Target, bacterial endonuclease III: MRELFTRFREADPEPKGELEHSNPFTLLVAVVLSAQATDKGVNIATRPLFAVADTPQKMLALGEDAVREAIKTIGLFRNKAKNVIALSRKLIDEFGGEVPDSREALETLPGVGRKTANVVLNTAFGRPTIAVDTHLYRVSHRLPLAPGKTPLDVELGLEKAVPEEFRLHAHHWLILHGRYVCKARKPDCPRCIVSDICRFEPKTLPGQSPPPGADPEDAPLQE

Starting minibinder: SFYDTKAKLIMMILKRVFANDPKIVRMVERADKGNSKEKFRLHRKLQRDPKSKKQIDDYFAAQ

Predicted structure:
């Protein structure tokens, strides 16, 4: 466990998520929009959206029809536009227009579940939370690291097993590793900095690396 | 594109702000479909008219 995260830290001391944002509100909206979508597709849509509405007040003023227009290239965009307006209203009405810094409060927001809350707490508030998506779940089972039946089991296992000094960044190291290296169809084992520790078989052989870049997201976990 | 989408969102806001002013709504619709000259004409109209500026400000203040 410690050696693995030491290597991740040496390779990327300050890993960052790929969703573009300028404040906790724009991060929250971006993460809600990213459900069953690619970060690239979300960023294309949110650049013009956040240029005109980067606060809950401006988002309400913009209105659902305009949000829907801005995000129409994203899957599930009708329901997502509804949720973005509804969460903006709730932030104003119940949280003084500010994004709350507790998982319990965040989960009361429309379109915000445990995974979204964990991302916001980690990225916006510096909390050592671990949001388990399909990439992180795959890596956790392949290495393995704290494998589990559900995303929650994996999350709780990693919180227990990851040394405190690595916990803030463990989320981003593992997600980026799964997205760009340990891919679902064919892991890029020749480029994997922990391939010697990894117990997954069969390893991808030298010269058989998959195409560069992120794969589309895999099927949902624990259907 | 980014610029096309941003401009469209601004036109949608302006249609809402000026919903009861058919002349301004018509100018917004021309600017939405038109070239940069039509967008500039709309911009100058709204900047130079204190009543229009107040309506925009009041709309955003009301949330």
């Amino acid at each position: 466990m410690r050696e693995l995260f030491t290597r991740f830290r040496e390779a990327d001391p300050e890993p960052k998520g790929e969703l573009e944002h300028s404040n906790p509100f724009t991060l929250l909206v971006a993460v809600v929009l990213s459900a069953q979508a690619t970060d690239k597709g979300v960023n294309i849509a949110t650049r013009p959206l956040f240029a005109v509405a980067d606060t809950p007040q401006k988002m309400l003023a913009l209105g659902e029809d305009a949000v829907r227009e801005a995000i129409k290239t994203i899957g599930l965009f009708r329901n997502k536009a509804k949720n973005v307006i509804a969460l903006s209203r709730k932030l104003i009405d119940e949280f003084g227009g500010e994004v709350p810094d507790s998982r319990e409060a965040l989960e009361t927001l429309p379109g915000v579940g445990r995974k979204t809350a964990n991302v916001v707490l980690n990225t916006a508030f510096g909390r050592p939370t671990i949001a388990v998506d399909t990439h992180l779940y795959r890596v956790s089972h392949r290495l393995p690291l704290a494998p589990g039946k559900t995303p929650l089991d994996v999350e709780l296992g990693l919180e227990k097993a990851v040394p405190e000094e690595f916990r803030l960044h463990a989320h981003h190291w593992l997600i980026l590793h799964g997205r760009y290296v340990c891919k679902a169809r064919k892991p890029d084992c020749p480029r994997c900095i922990v391939s010697d520790i990894c117990r997954f078989e069969p390893k991808t052989l030298p010269g058989q690396s998959p195409p560069p870049g992120a794969d589309p997201e895999d099927a949902p976990l624990q259907e | 594109s980014f610029y096309d989408t941003k401009a469209k969102l601004i036109m949608m806001i302006l249609k809402r702000v000026f919903a009861n002013d058919p002349k301004i709504v018509r100018m917004v619709e021309r600017a939405d479909k038109g070239n940069s000259k039509e967008k500039f004409r709309l911009h100058r109209k709204l900047q130079r008219d204190p009543k229009s500026k107040k309506q925009i400000d009041d709309y955003f203040a009301a949330q």

All structures and binding outcomes here are computed predictions, with no affinity measurements behind them.

## Mutant 1

In the binder, Leu9 on helix 1 rests against target Val52, Ala66 and Ala70, and Phe60 on helix 4 meets target Ala61. What do L9I and F60L do together?

Result: Predicted affinity decreases, so the start remains the working design. Ile9 trades target Ala66 for Leu62, and Leu60 only grazes Ala61. Binder Tyr59 loses target Ala61, and binder Lys6 loses target Ala51. Looser packing may be responsible, though neither substitution is tested alone.

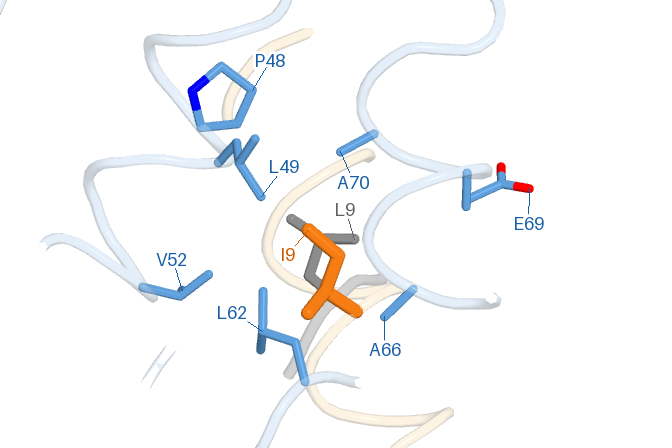
L9I near target Val52, Leu62, Ala66 and Ala70, with the old side chain gray, the new one orange and target residues blue. Dashes in these pictures mark polar contacts in a single prediction; the discussion ignores those that don't recur across predictions.

## Mutant 2

Binder Lys8, on helix 1, lies against target Glu69. How does K8N fare?

Result: The predicted effect is strongly negative, and Lys8 stays. No reliable bound arrangement emerges. A short, neutral amide is probably a poor replacement for a long, positive side chain beside a glutamate.

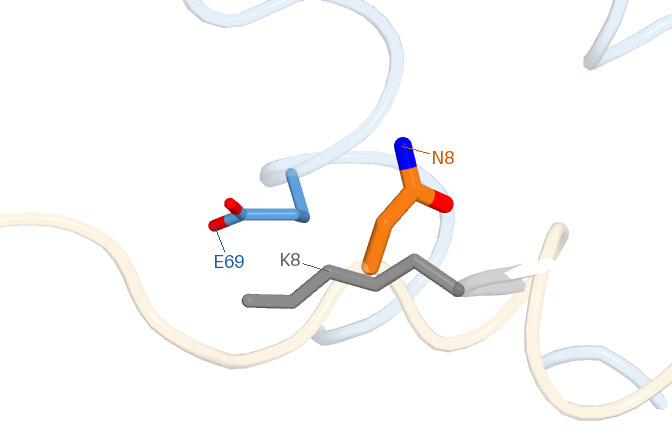
K8N beside target Glu69.

## Mutant 3

What happens when L9F puts an aromatic ring where binder Leu9 meets target Val52, Ala66 and Ala70?

Result: Predicted affinity decreases sharply, and the substitution is dropped. The binder cannot be placed with confidence, perhaps because the ring is too bulky for this nonpolar patch.

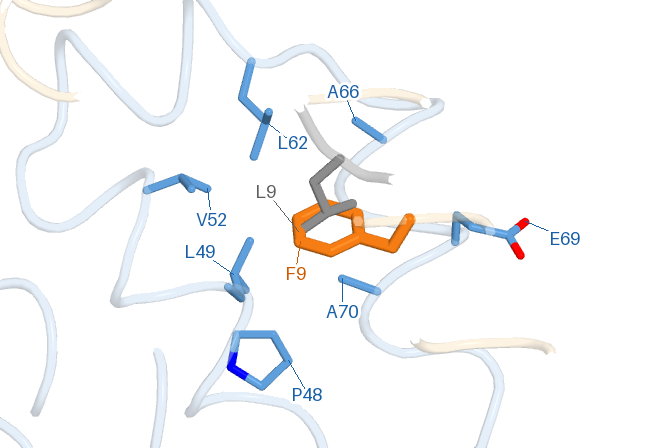
L9F among target Val52, Ala66 and Ala70.

## Mutant 4

K8V replaces the binder lysine touching target Glu69 with a small, branched hydrocarbon. What follows?

Result: This is predicted to diminish binding greatly, so Lys8 remains. The modelled complex is uncertain. Like asparagine, valine lacks lysine's reach and charge and is less suited to a helix, any of which could matter.

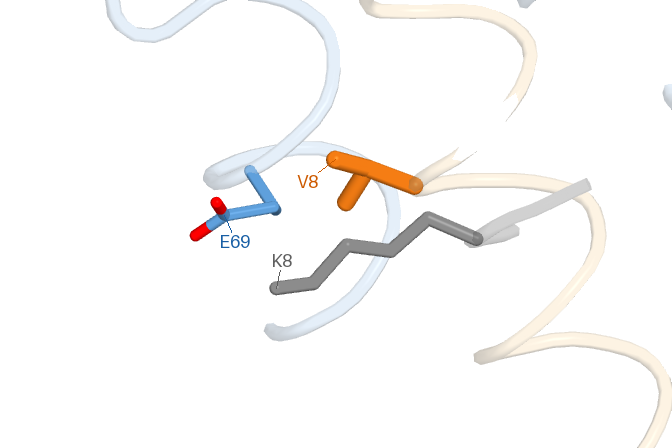
K8V next to target Glu69.

## Mutant 5

On binder helix 1, Thr5 touches target Pro48 and Ile10 touches target Val52. What is the effect of T5R with I10V?

Result: The predicted effect is negative, and neither is kept. Arg5 still meets Pro48, but Val10 hardly reaches Val52, and binder Lys8 now lies near the similarly charged target Lys72. Thinner packing or repulsion could contribute.

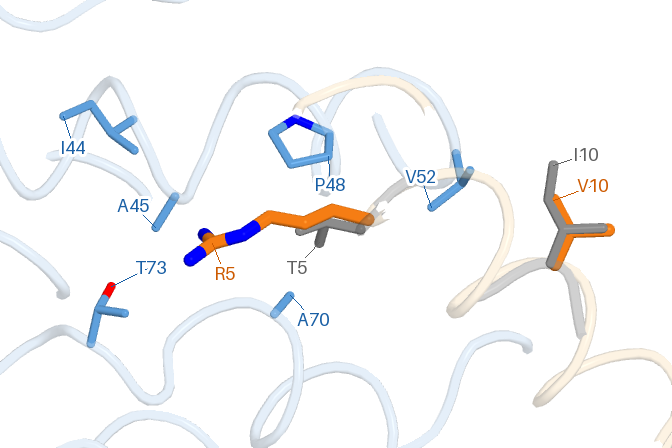
T5R and I10V with target Pro48 and Val52.

## Mutant 6

Binder Phe2, early in helix 1, covers target Arg47, Pro48 and Ala51. How does an acid fare there, as F2D?

Result: Predicted affinity decreases, and Phe2 stays. Asp2 touches only Arg47 and forms no salt bridge, so it seems to give up the ring's packing without compensation.

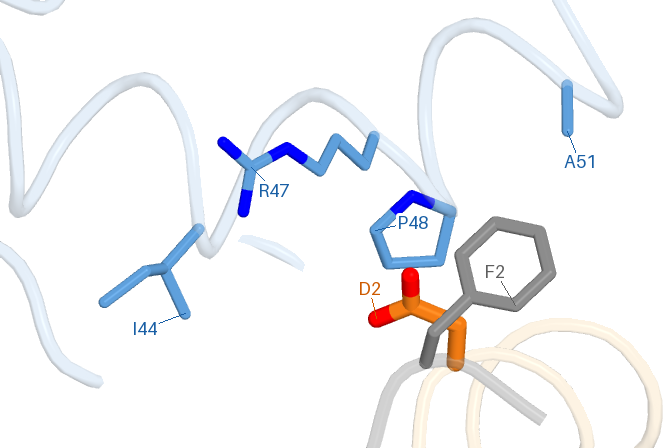
F2D near target Arg47, Pro48 and Ala51.

## Mutant 7

L9E gives a charge to the binder position facing target Val52, Ala66 and Ala70. Which way does the prediction move?

Result: The predicted effect is heavily negative, and the working design keeps Leu9. There is no dependable structure to inspect, but burying a carboxylate among nonpolar groups is likely costly.

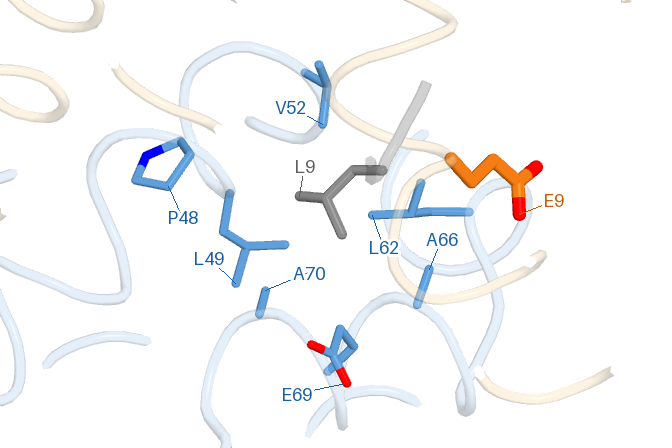
L9E amid target Val52, Ala66, Glu69 and Ala70.

## Mutant 8

What if F2E puts glutamate in place of the binder ring lying on target Arg47, Pro48 and Ala51?

Result: Predicted affinity is about unchanged, and Phe2 is retained. Glu2 touches Arg47 and Pro48 and forms a salt bridge with Arg47. One methylene longer than aspartate, it apparently reaches far enough to offset the loss of the ring.

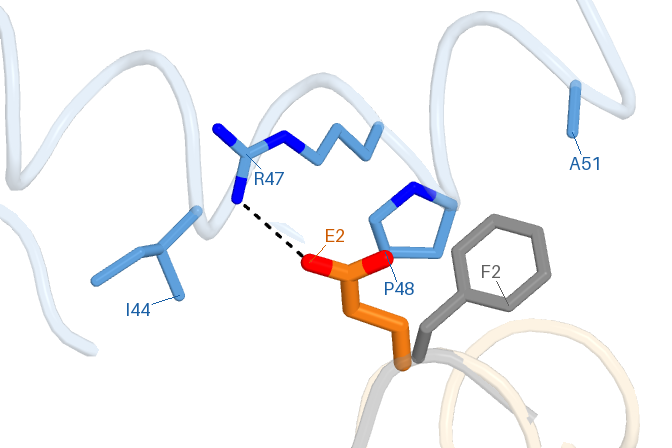
F2E with target Arg47, Pro48 and Ala51.

## Mutant 9

Binder Tyr59, on helix 4, leans on target Ala61 and hydrogen-bonds to its backbone. What comes of removing the hydroxyl with Y59F?

Result: Predicted affinity increases, and Y59F enters the working design. Phe59 still rests on Ala61, while binder Phe60 gains target Lys58 and binder Gln63 gains target Leu60. Binder Arg16 moves its hydrogen bond from the backbone of target Leu62 to that of Leu60. Losing the hydroxyl may let helix 4 settle more snugly.

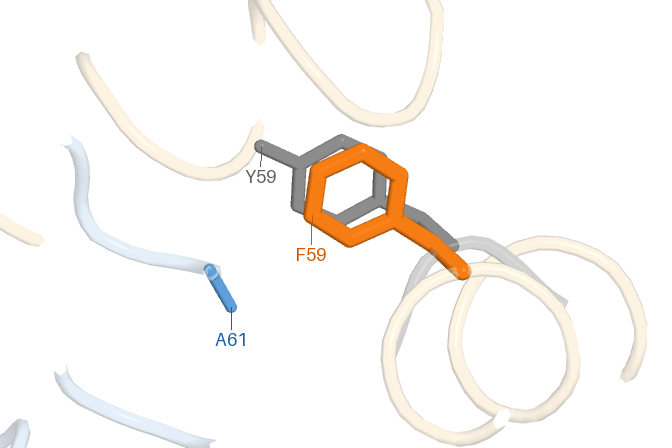
Y59F beside target Ala61.

## Mutant 10

Binder Phe2 contacts target Arg47, Pro48 and Ala51, while the binder's terminal Gln63 contacts target Leu60 and Ala61. How do F2Y and Q63L fare?

Result: The pair is predicted to diminish binding and is set aside. Tyr2 loses Ala51 and Leu63 loses Leu60, although binder Arg16 regains its bond to target Leu62. Either packing loss might explain the decline.

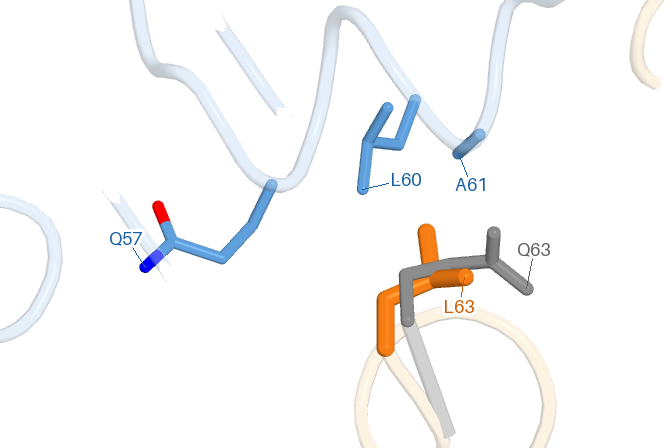
Q63L near target Gln57, Leu60 and Ala61.

## Mutant 11

Binder Thr5 sits against target Pro48. What does the longer side chain of T5M do?

Result: The predicted effect is roughly neutral, so Thr5 stays. Met5 adds target Glu69 and Ala70, and binder Leu9 gains target Leu62. However, binder Lys6 and Ile10 lose target Val52, binder Met12 loses Glu69, and binder Lys8 nears target Lys72. Gains and losses appear to cancel.

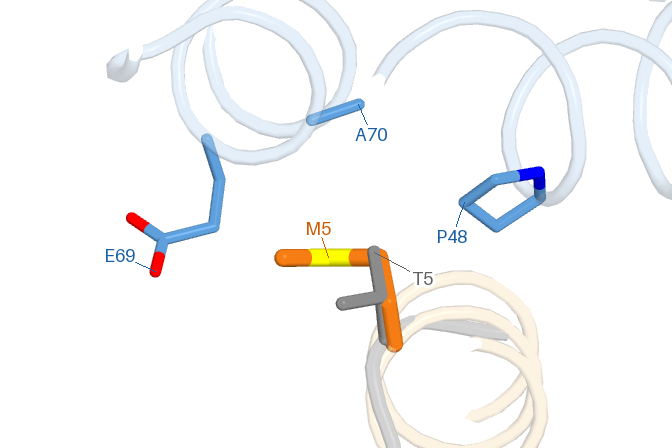
T5M with target Pro48, Glu69 and Ala70.

## Mutant 12

Binder Met12, on helix 1, spans target Asp65, Ala66 and Glu69, and binder Gln63 meets target Leu60 and Ala61. What follows from M12F plus Q63N?

Result: Predicted affinity decreases steeply, and both are dropped. Phe12 keeps the same partners, while Asn63 loses Leu60. Binder Thr5 and Leu9 gain contacts, but binder Lys6 and Ile10 leave target Val52, and binder Arg16 loses its bond to Leu60. These mixed shifts do not readily explain so large a fall.

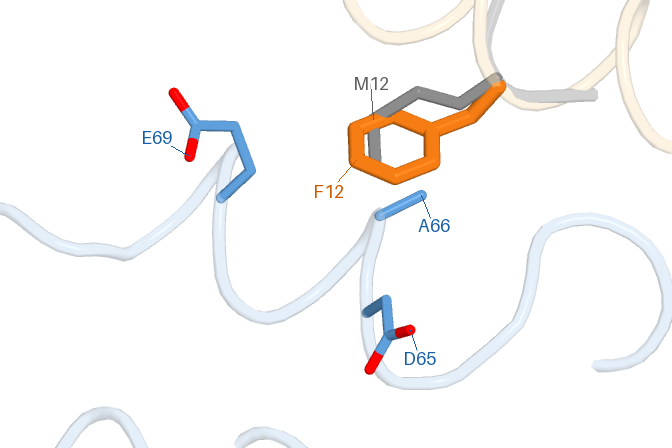
M12F against target Asp65, Ala66 and Glu69.

## Mutant 13

Binder Ile13, on helix 1, touches target Leu62. Does moving its branch point with I13L matter?

Result: I13L is predicted to boost binding and is carried forward. Leu13 reaches target Ala61 as well as Leu62, and binder Leu9 gains target Glu69, although binder Lys6 and Ile10 lose target Val52 and binder Gln63 loses target Leu60. Leucine's shape and greater preference for helices plausibly outweigh those losses.

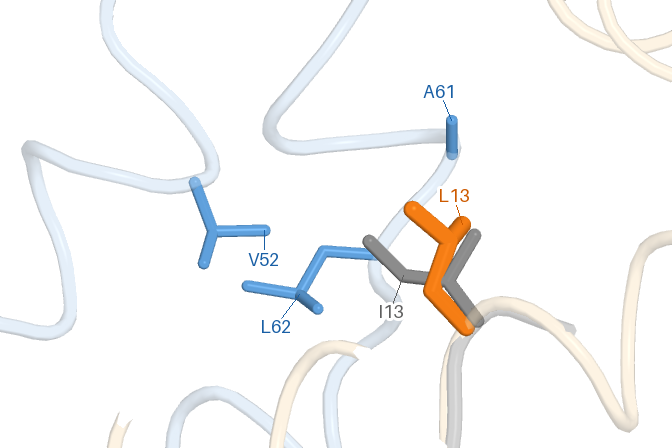
I13L near target Val52, Ala61 and Leu62.

## Mutant 14

Binder Lys8 now forms a salt bridge with target Glu69, whereas binder Val17, on the same helix, has no lasting target contact. What do K8A and V17A do?

Result: The predicted effect is strongly negative, and neither is adopted. The binder's placement becomes uncertain. Losing the lysine would fit the other position 8 mutants, but V17A may contribute.

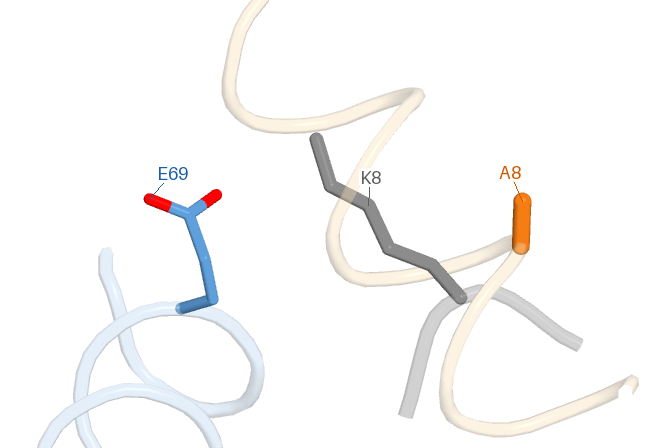
K8A beside target Glu69.

## Mutant 15

Binder Phe60 lies on target Lys58 and Ala61, while Asp32, on binder helix 2, has no regular target partner. How does D32S with F60I compare?

Result: The predicted effect is positive, and both join the working design. Ile60 meets target Gln57 and Lys58, and Ser32 stays off the interface. Binder Gln63 regains target Leu60, binder Leu9 loses target Glu69, and binder Lys8 approaches target Lys72. Repacking around helix 4 may help, but the credit cannot be divided.

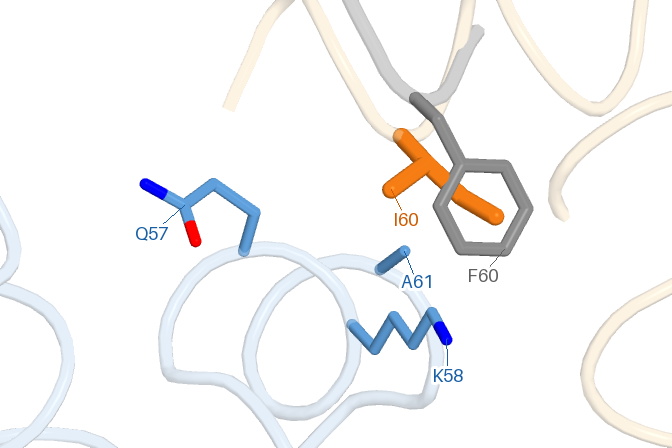
F60I with target Gln57, Lys58 and Ala61.

## Mutant 16

On binder helix 1, Leu13 contacts target Ala61 and Leu62, and Arg16 hydrogen-bonds to the backbone of target Leu60 and Ala61. What happens with L13F and R16W?

Result: Together they are predicted to diminish binding severely and are discarded. No trustworthy complex is obtained. The rings may crowd the site, and tryptophan is unlikely to reproduce arginine's hydrogen bonds.

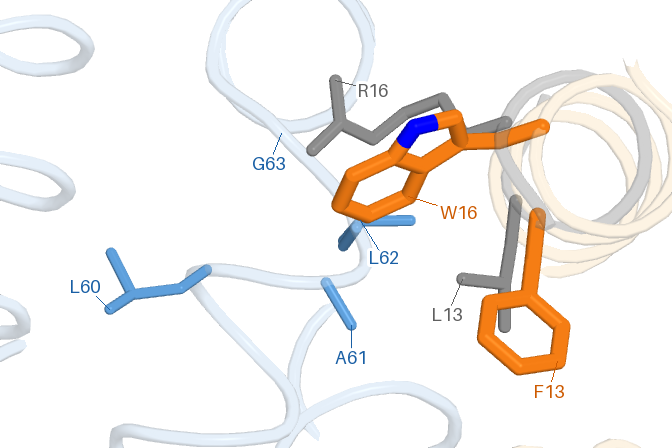
R16W and L13F, laid onto the earlier design's pose, with target Leu60, Ala61, Leu62 and Gly63.

## Mutant 17

Binder Leu9 still nestles against target Val52, Ala66 and Ala70. What is the effect of L9Y?

Result: Predicted affinity decreases greatly, and Leu9 is kept. The binding geometry is unresolved, as with phenylalanine, again suggesting too little room for a ring.

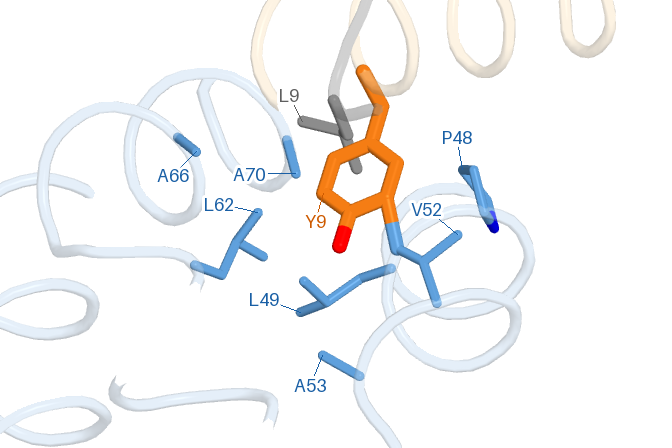
L9Y among target Val52, Ala66 and Ala70.

## Mutant 18

Neither binder Leu14, on helix 1, nor binder Val25, on helix 2, touches the target consistently. What do L14Y and V25A do?

Result: Predicted affinity increases, and both enter the working design. Neither new residue holds a target contact, though binder Leu9 regains target Glu69. The contacts do not explain the gain, which might reflect altered packing within the binder.

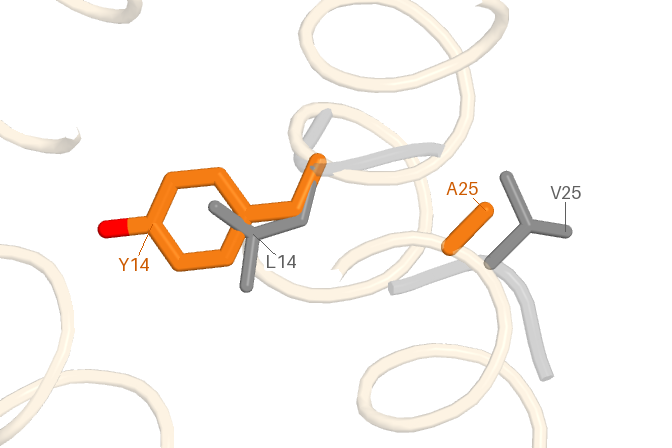
L14Y and V25A, with no target residue close enough to draw.

## What the target wants

The best design overall carries I13L, L14Y, V25A, D32S, Y59F and F60I, and is predicted to bind far better than the start.

Its sequence: SFYDTKAKLIMMLYKRVFANDPKIARMVERASKGNSKEKFRLHRKLQRDPKSKKQIDDFIAAQ

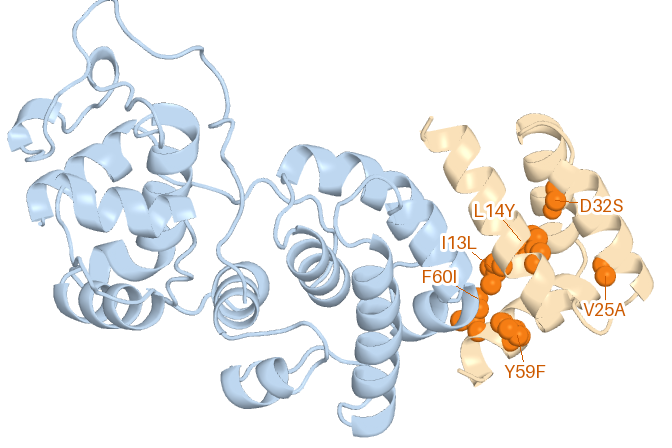
The whole final complex, with the target pale blue, the binder pale orange and side chains that differ from the start as orange spheres.

The predictions favor an interface carried mainly by binder helix 1. Position 9 calls for leucine against target Val52, Ala66 and Ala70, and position 8 for a long, positive lysine beside target Glu69. At position 13, leucine is preferred to isoleucine over target Ala61 and Leu62. Position 2 accepts either phenylalanine for packing or glutamate for a salt bridge with target Arg47, and position 5 takes threonine or methionine on target Pro48. Binder Met12, across target Asp65, Ala66 and Glu69, and binder Arg16, bonded to the target backbone, also look worth keeping, though each is changed only in a pair.

On binder helix 4, the predictions favor nonpolar side chains: Phe59 on target Ala61 and, on evidence shared with D32S, Ile60 against target Gln57 and Lys58. They disfavor aromatic or acidic residues at binder position 9, short neutral ones at 8, aspartate at 2 and, less certainly, aromatic rings at 12, 13 and 16 or replacement of binder Gln63.